The binder covered a largely hydrophobic patch on a thioredoxin family protein from Ignavibacteria. Valines and phenylalanines from helices and neighboring loops made up much of this surface, alongside an asparagine and several basic side chains. All structures and binding outcomes described here were computed rather than measured.

Target sequence: MYFNISSHQDYSKFISENKFAVVYFSSDDCNVCKVFRPKLAEFLEKNYPSFKLAYLNTEVLKEIAAQLNVFTIPTILFFIDGKEQIRKARFVNFLELHEELERIFNLV

Starting minibinder, 94 residues: QFDIYDYFQMFLEEALEKIEEFGFDENDEEVEDYMFRIFDKGIGRFEKYIDNDDDDDDDDDDYELNEEKLMEYFDEFEDRFENFLKRKKKKKKQ

Folding the sequences together gives this model.
């Protein structure tokens, strides 16, 4: 399920309203981003359905991207209780992502 | 059946293996940027081929990628990437 973040207020509201939030930073001209977008959604729906996914176009919302230190695309930020926990950029390996998420949810 | 994502993942894994073989860090900014540009162009070429190639094939249909053309591109990619790594290793040795 995709939400569009079109403003700083949209971003702040999305992060505050969703305990488990994912923000996908991309642009319309990124072919890698286009191919991975549906795969990320499938991964989350299958393995971590509690995470709400939002899309942010870095060419439109440059200041938000800069404030979050997002300098490359695609970049995926995972938030839990409004705090950034995982950051993946460029090449996303879903096996590694799964392992990182499992470590976060397993407090051992 | 034929999924460009699967081929993209296969060649990404091969590229990462080459990086390790040459002794580079996969987080090396120059290596990562070059690899991303080639992959991004490759994906775009096949989407553009489907959208822009209207002479010999069905021009507006859901058009299955020709596996042979995809393999030709990724063979070229592997050669270009390996040559890039060789040049980078030569510079680093100086």
């Amino acid at each position: 399920m995709y939400f569009n973040i079109s403003s700083h207020q949209d971003y702040s509201k999305f992060i505050s309203e969703n305990k488990f939030a994912v923000v996908y930073f991309s642009s319309d001209d990124c072919n890698v981003c286009k191919v991975f977008r549906p795969k990320l959604a499938e991964f989350l729906e299958k393995n971590y359905p509690s995470f709400k996914l939002a899309y942010l176009n870095t060419e439109v919302l440059k200041e938000i991207a800069a404030q979050l230190n997002v300098f490359t695309i695609p970049t995926i930020l995972f938030f839990i209780d409004g705090k950034e926990q995982i950051r993946k950029a460029r090449f996303v390996n879903f096996l590694e992502l799964h392992e990182e998420l499992e470590r976060i949810f397993n407090l051992v | 059946q034929f999924d460009i994502y699967d081929y993209f993942q296969m060649f990404l894994e091969e590229a990462l293996e080459k990086i390790e073989e040459f002794g580079f860090d996969e987080n090396d900014e120059e290596v990562e940027d070059y690899m991303f540009r080639i992959f991004d162009k490759g994906i775009g070429r096949f989407e553009k081929y489907i959208d822009n190639d209207d002479d010999d094939d069905d021009d507006d249909d859901d058009y299955e990628l020709n596996e042979e053309k995809l393999m030709e591109y990724f063979d070229e990619f592997e050669d270009r990437f390996e040559n890039f790594l060789k040049r980078k290793k030569k510079k680093k040795k100086q």

From binder helix 1, Y5 lay against target V35, F36, K39 and F94, while F8 and L12 met target F91. From helix 2, binder F36 contacted target V32, P74, R90 and F91, and D40 hydrogen-bonded to the backbone of target N31 and V32. Binder D3 and E47 formed salt bridges with target K39 and K34, respectively. Every substitution below was in the binder.

The first mutant, M35S with D40Q, ranked worse than the starting design. In helix 2, M35 had rested on target F91 and D40 had engaged target N31 and V32. The mutant could not be placed reliably on the target, so its new contacts were unknown.

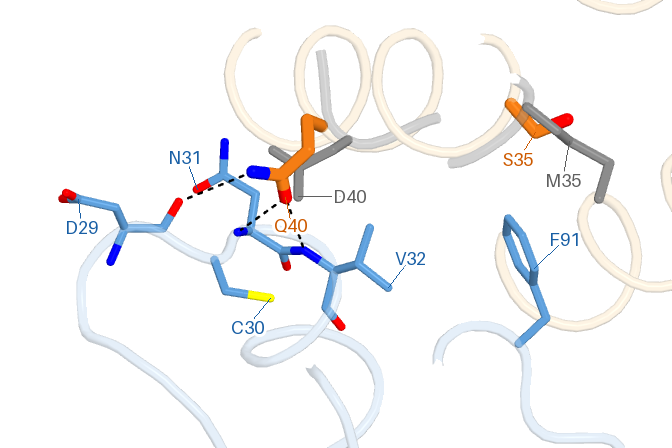
Binder D40Q and M35S near target N31, V32 and F91, with old side chains in gray, new ones in orange and target residues in blue. The close-ups each come from a single predicted structure, whose polar contacts are dashed; the description keeps to bonds found in a majority of the models.

F39L with D40M was predicted to weaken binding relative to the start. The pair removed a helix 2 ring from target F91 and replaced the carboxylate at target N31 and V32 with a side chain poorly suited to hydrogen bonding. No dependable complex emerged to show which mattered more.

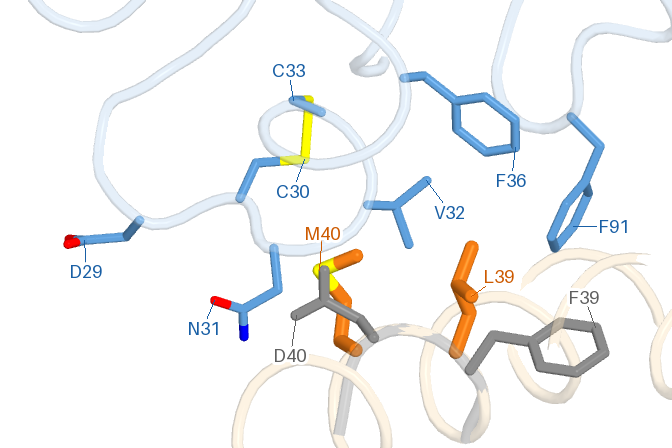
D40M and F39L, overlaid on the earlier design's pose, near target N31, V32 and F91.

Combining L12F with D40G gave a far poorer predicted binder than the start. Phenylalanine added bulk where leucine had touched target F91, while glycine removed the aspartate side chain and may have loosened helix 2. The binding geometry was uncertain.

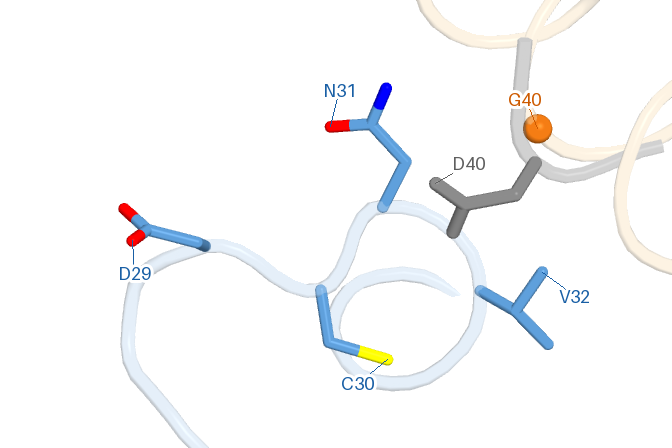
D40G beside target D29, C30, N31 and V32.

With L12V and F39A, predicted affinity increased, and this mutant became the best design so far. V12 still touched target F91, whereas A39 made no lasting contact. Binder Q9 gained a hydrogen bond to the backbone of target V92, and D40 gained one to target N31. Less bulk around target F91 may have let the helices settle more favorably.

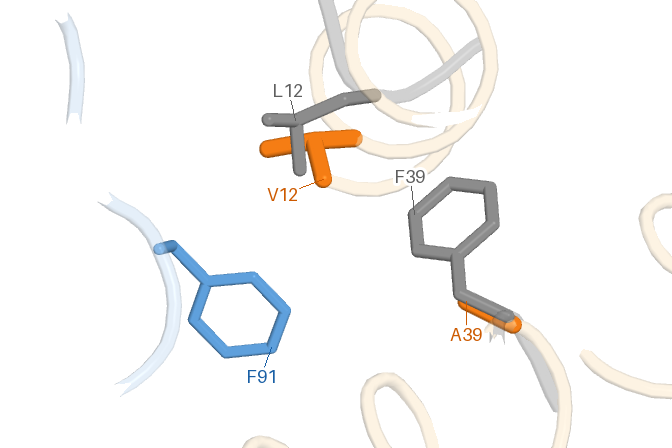
L12V and F39A around target F91.

Adding F36M and I43V to that design was predicted to impair binding severely. Binder F36 had spanned target V32, P74, R90 and F91, and I43, further along helix 2, had covered target N31, V32 and V35. Both replacements offered less hydrophobic surface, a possible cause, though no reliable placement was obtained.

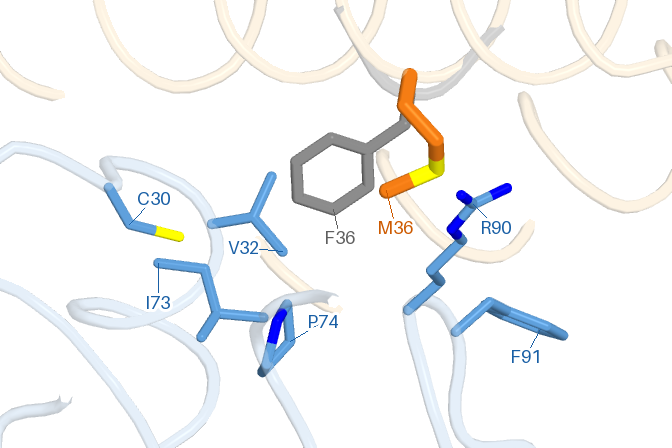
F36M among target V32, P74, R90 and F91.

E13V with F36M ranked far worse than the best design so far. Its position on the target was unresolved. Because E13 in helix 1 had made no steady contact, suspicion fell on the flexible methionine replacing the ring, although valine could also have destabilized its helix.

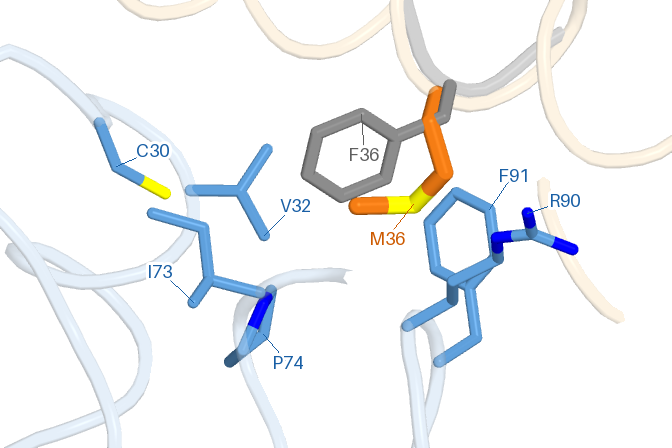
F36M with target V32, I73, P74, R90 and F91.

E32Y with F36I left predicted affinity about the same and was not kept. I36 retained only target R90 from the ring's former partners, binder position 32 shifted from target F91 to R90, and the Q9 hydrogen bond disappeared. The tyrosine, a helical turn away, may have compensated for the missing phenylalanine.

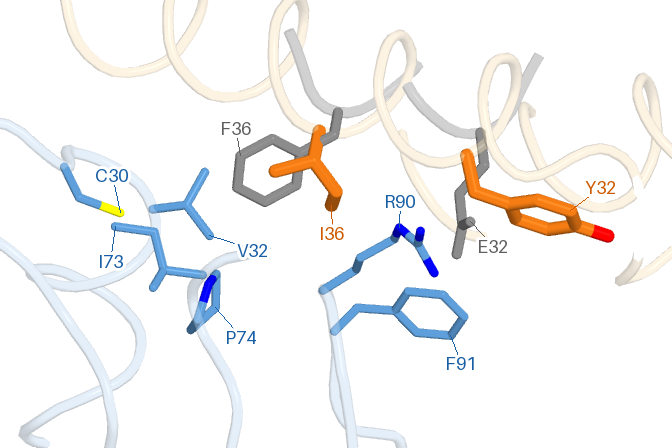
F36I and E32Y near target V32, P74, R90 and F91.

E47F with N66K was predicted to strengthen binding, and both were carried forward. By this stage E47 in helix 2 only grazed target N31 and V35. F47 packed against both and against target K34, whose long aliphatic stem can support a ring, although D40 lost its recently gained hydrogen bond to target N31. Position 66 in helix 3 made no steady contact before or after, so F47 was the likelier contributor, but it was not tested alone.

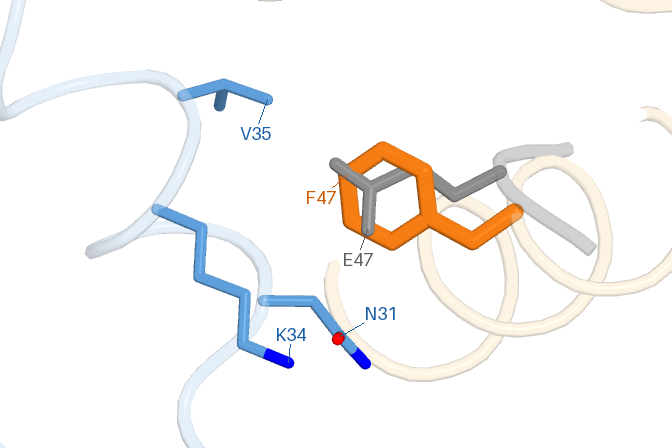
E47F beside target N31, K34 and V35.

Predicted affinity decreased sharply with M35Y and F36D. Aspartate put a charge where the binder's ring had met target V32, P74 and F91, probably a costly burial even with target R90 nearby. Tyrosine also enlarged a side chain that had touched target F91. No trustworthy arrangement was found.

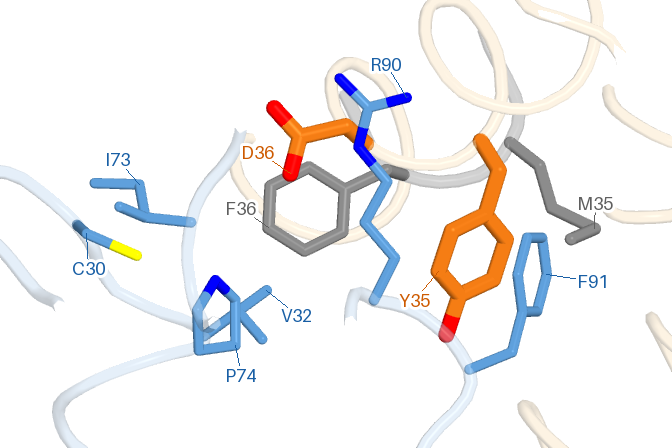
F36D and M35Y near target V32, P74, R90 and F91.

The Y5L and D40R mutant was a much poorer predicted binder. Y5 had lain across target V35, F36, K39 and F94 and hydrogen-bonded to the backbone of target V92. Leucine lacked its ring, and arginine was chemically ill suited to accepting backbone hydrogen bonds as D40 presumably did. Either could explain why the mutant had no well-defined pose.

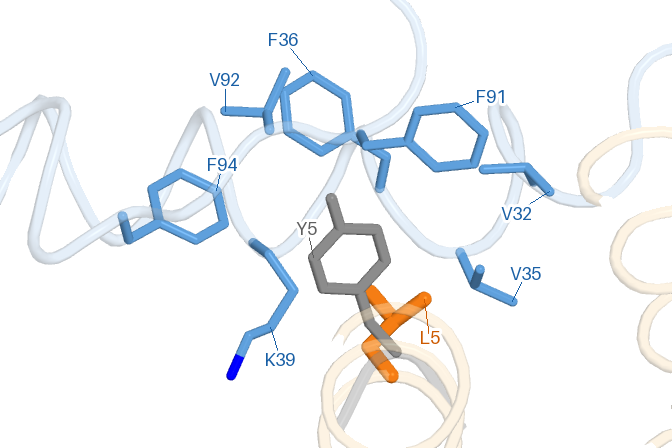
Y5L, overlaid on the earlier design's pose, near target V35, F36, K39 and F94.

Y5F with D40E ranked about level with the best design so far and was set aside. F5 kept the tyrosine's packing without its hydrogen bond, while E40 preserved the bonds to target N31 and V32 and reached target C30. Binder D3 lost its packing on target K39, D6 its salt bridge to that lysine, and F47 its contact with target V35. Keeping a ring and a carboxylate apparently sufficed.

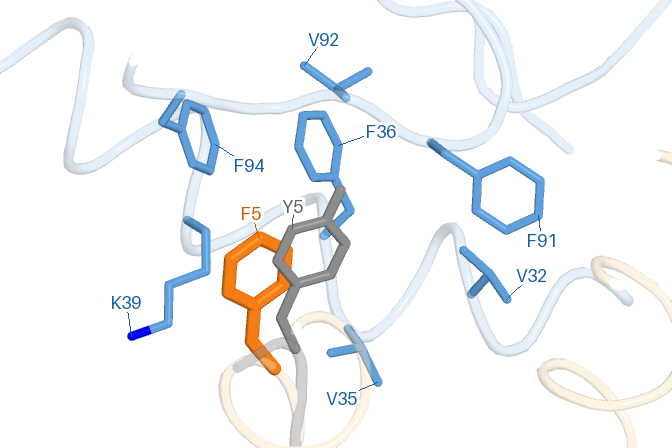
Y5F among target V35, F36, K39, V92 and F94.

Y5F with F8L was predicted to improve binding, giving a new best design so far. F5 again held the ring's packing. In helix 1, L8 stayed on target F91 and exchanged target V32 for target F36, while binder A39 now reached target F91. The D3 packing and D6 salt bridge at target K39 were lost, as was the contact of E32 with target F91. Since Y5F had brought no gain alongside D40E, a better fit of leucine between the target's rings was plausible, though unproven.

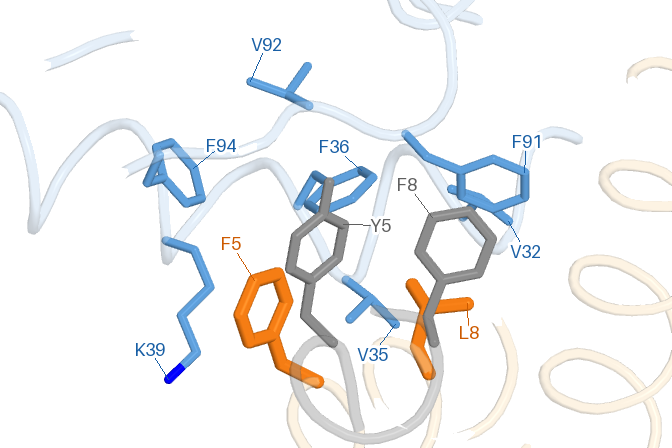
Y5F and F8L near target V32, V35, F36, F91 and F94.

L8K with G44Y ranked far worse than this new design. Lysine brought a charge to the site between target F36 and F91, and tyrosine added bulk in helix 2 where glycine had only brushed target N31. Charge burial or crowding could have been responsible, but the modelled complex was too uncertain to tell.

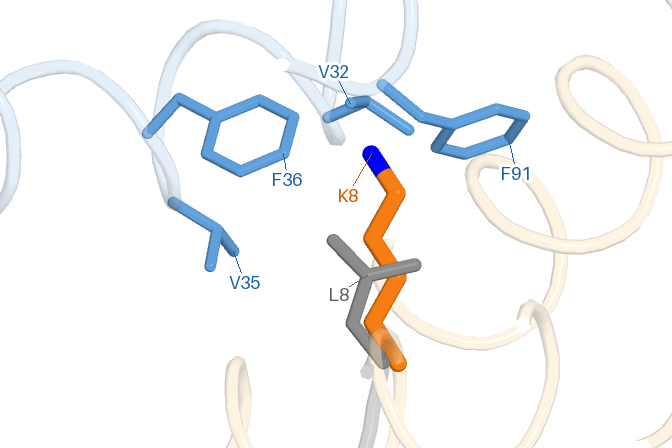
L8K, overlaid on the earlier design's pose, near target V32, V35, F36 and F91.

F5N with M35R was predicted to weaken binding greatly. Polar side chains replaced the ring on target V35, F36, K39 and F94 and the methionine on target F91. No convincing placement remained, consistent with a loss of hydrophobic packing.

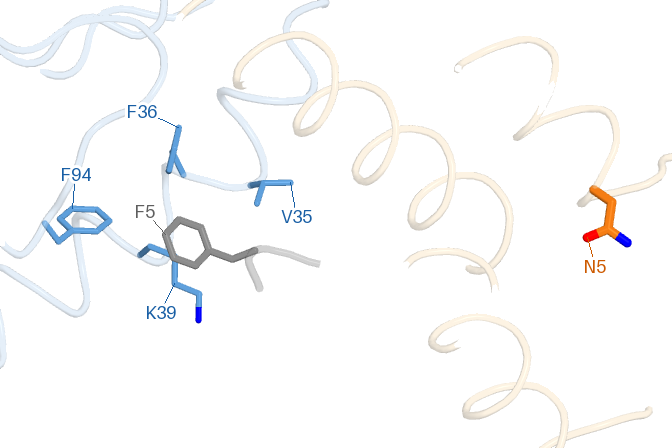
F5N, overlaid on the earlier design's pose, near target V35, F36, K39 and F94.

V12L with F47W produced a poorer predicted binder. L12 still met target F91, and W47 kept target N31 and K34 while adding target V35, but binder A39 lost its contact with target F91. The longer leucine may have disturbed the packing there, though the contacts did not clearly explain the decline.

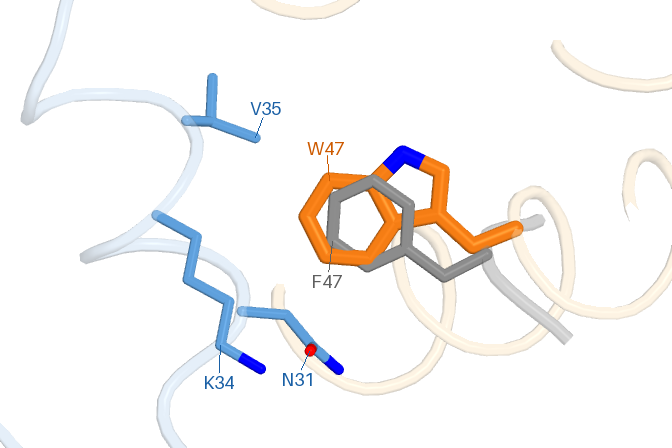
F47W beside target N31, K34 and V35.

For D3N with F5S, predicted affinity decreased steeply. Asparagine removed the charge that had paired the binder's N-terminal loop with target K39, and serine was probably too small and polar to cover target V35, F36 and F94. The new contacts could not be established.

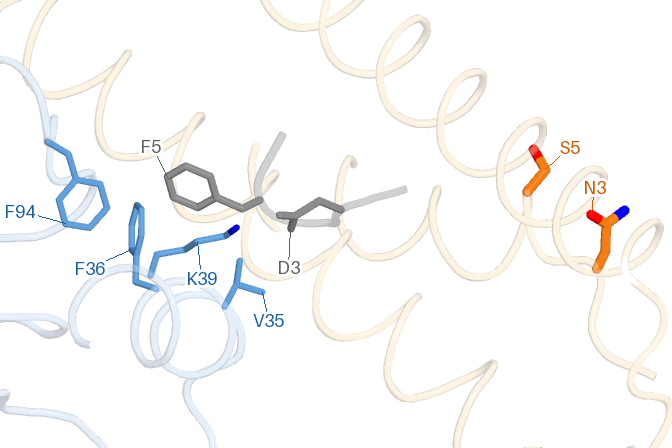
F5S and D3N, overlaid on the earlier design's pose, near target V35, F36, K39 and F94.

I4V with D40G was predicted to impair binding. V4 in helix 1 touched target V35 as isoleucine had. G40 kept its main-chain hydrogen bond to target N31 but lost the aspartate's packing and its bonds to the backbone of target N31 and V32, the likeliest cost. Binder F36 gained target C30, while L8 lost target F36 and F47 lost target N31.

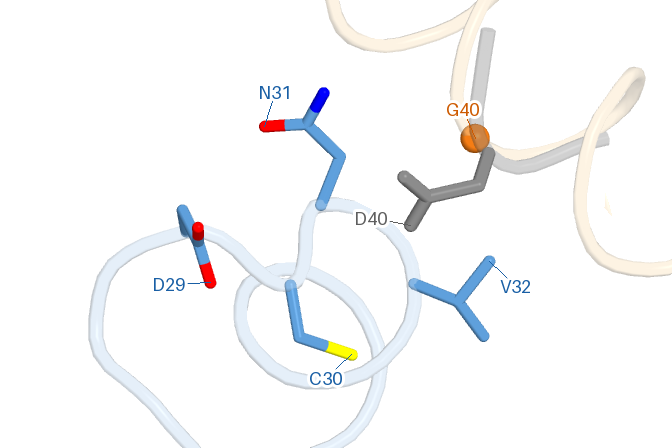
D40G near target D29, C30, N31 and V32.

A39G with F47I ranked far worse than the best design so far. G39 gave up target F91, I47 kept target N31 but lost target K34, and binder L8 shifted from target F36 to V32. Thinner packing along helix 2, perhaps compounded by glycine's flexibility, was a reasonable explanation.

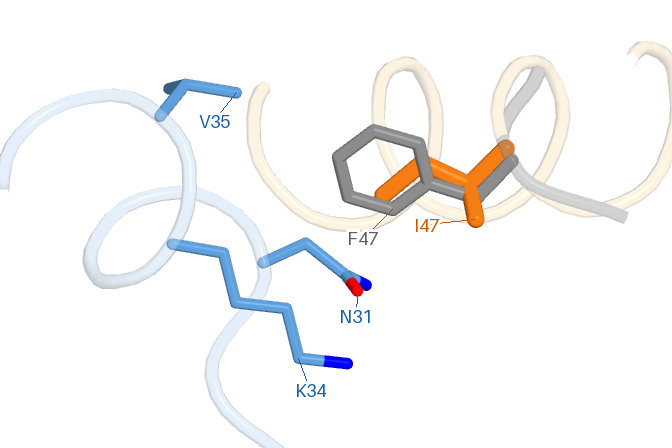
F47I beside target N31, K34 and V35.

F36G with F47I was a far poorer predicted binder. G36 only skimmed target R90 and F91 and no longer reached target V32 or P74, and I47 again lacked the contact with target K34. Removing both rings probably left gaps in the interface, though their separate costs were unknown.

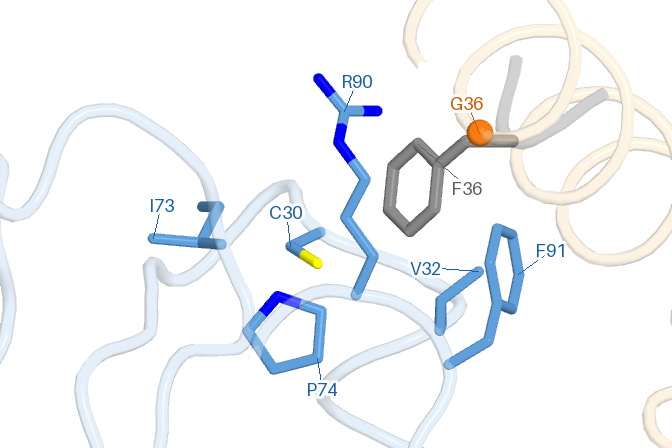
F36G among target V32, P74, R90 and F91.

The best design overall carried Y5F, F8L, L12V, F39A, E47F and N66K. It ranked far better than the start, and its interface, which included a salt bridge from binder D33 to target R90, was predicted with confidence.

Final sequence: QFDIFDYLQMFVEEALEKIEEFGFDENDEEVEDYMFRIADKGIGRFFKYIDNDDDDDDDDDDYELKEEKLMEYFDEFEDRFENFLKRKKKKKKQ

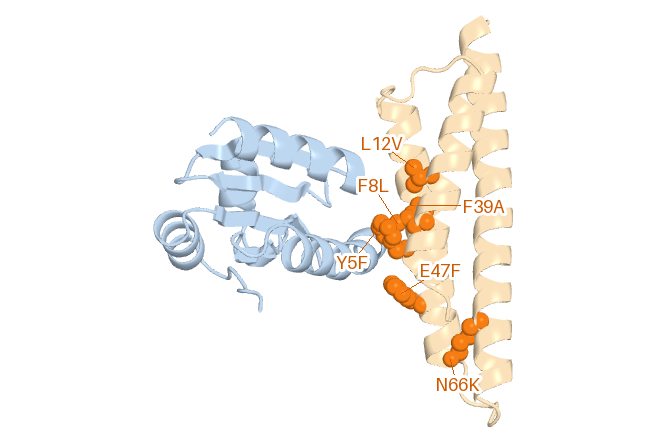
The final complex, with the target in pale blue, the binder in pale orange and side chains that differ from the start as orange spheres.

The predictions favored a hydrophobic binder face with aromatic rings at position 5, against target V35, F36, K39 and F94, at position 36, against target V32, P74, R90 and F91, and at position 47, against target N31 and K34. Phenylalanine served at each. Tyrosine was also accommodated at 5, whereas isoleucine at 36 was tolerated in its one pairing, with E32Y. Around target F91, the preference was for modest nonpolar side chains, namely binder L8, V12, M35 and A39, while I4 and I43 covered target V35.

Among polar contacts, the predictions favored a carboxylate at binder position 40, aspartate or glutamate, facing the backbone of target N31 and V32, and the best design retained acidic partners for target K39 and R90. They disfavored mutants with charged or small polar residues at binder positions 5, 8, 35 or 36, glycine at 36, 39 or 40, or any other loss of the acid at 40. Because substitutions came in pairs, each of these preferences remained an inference.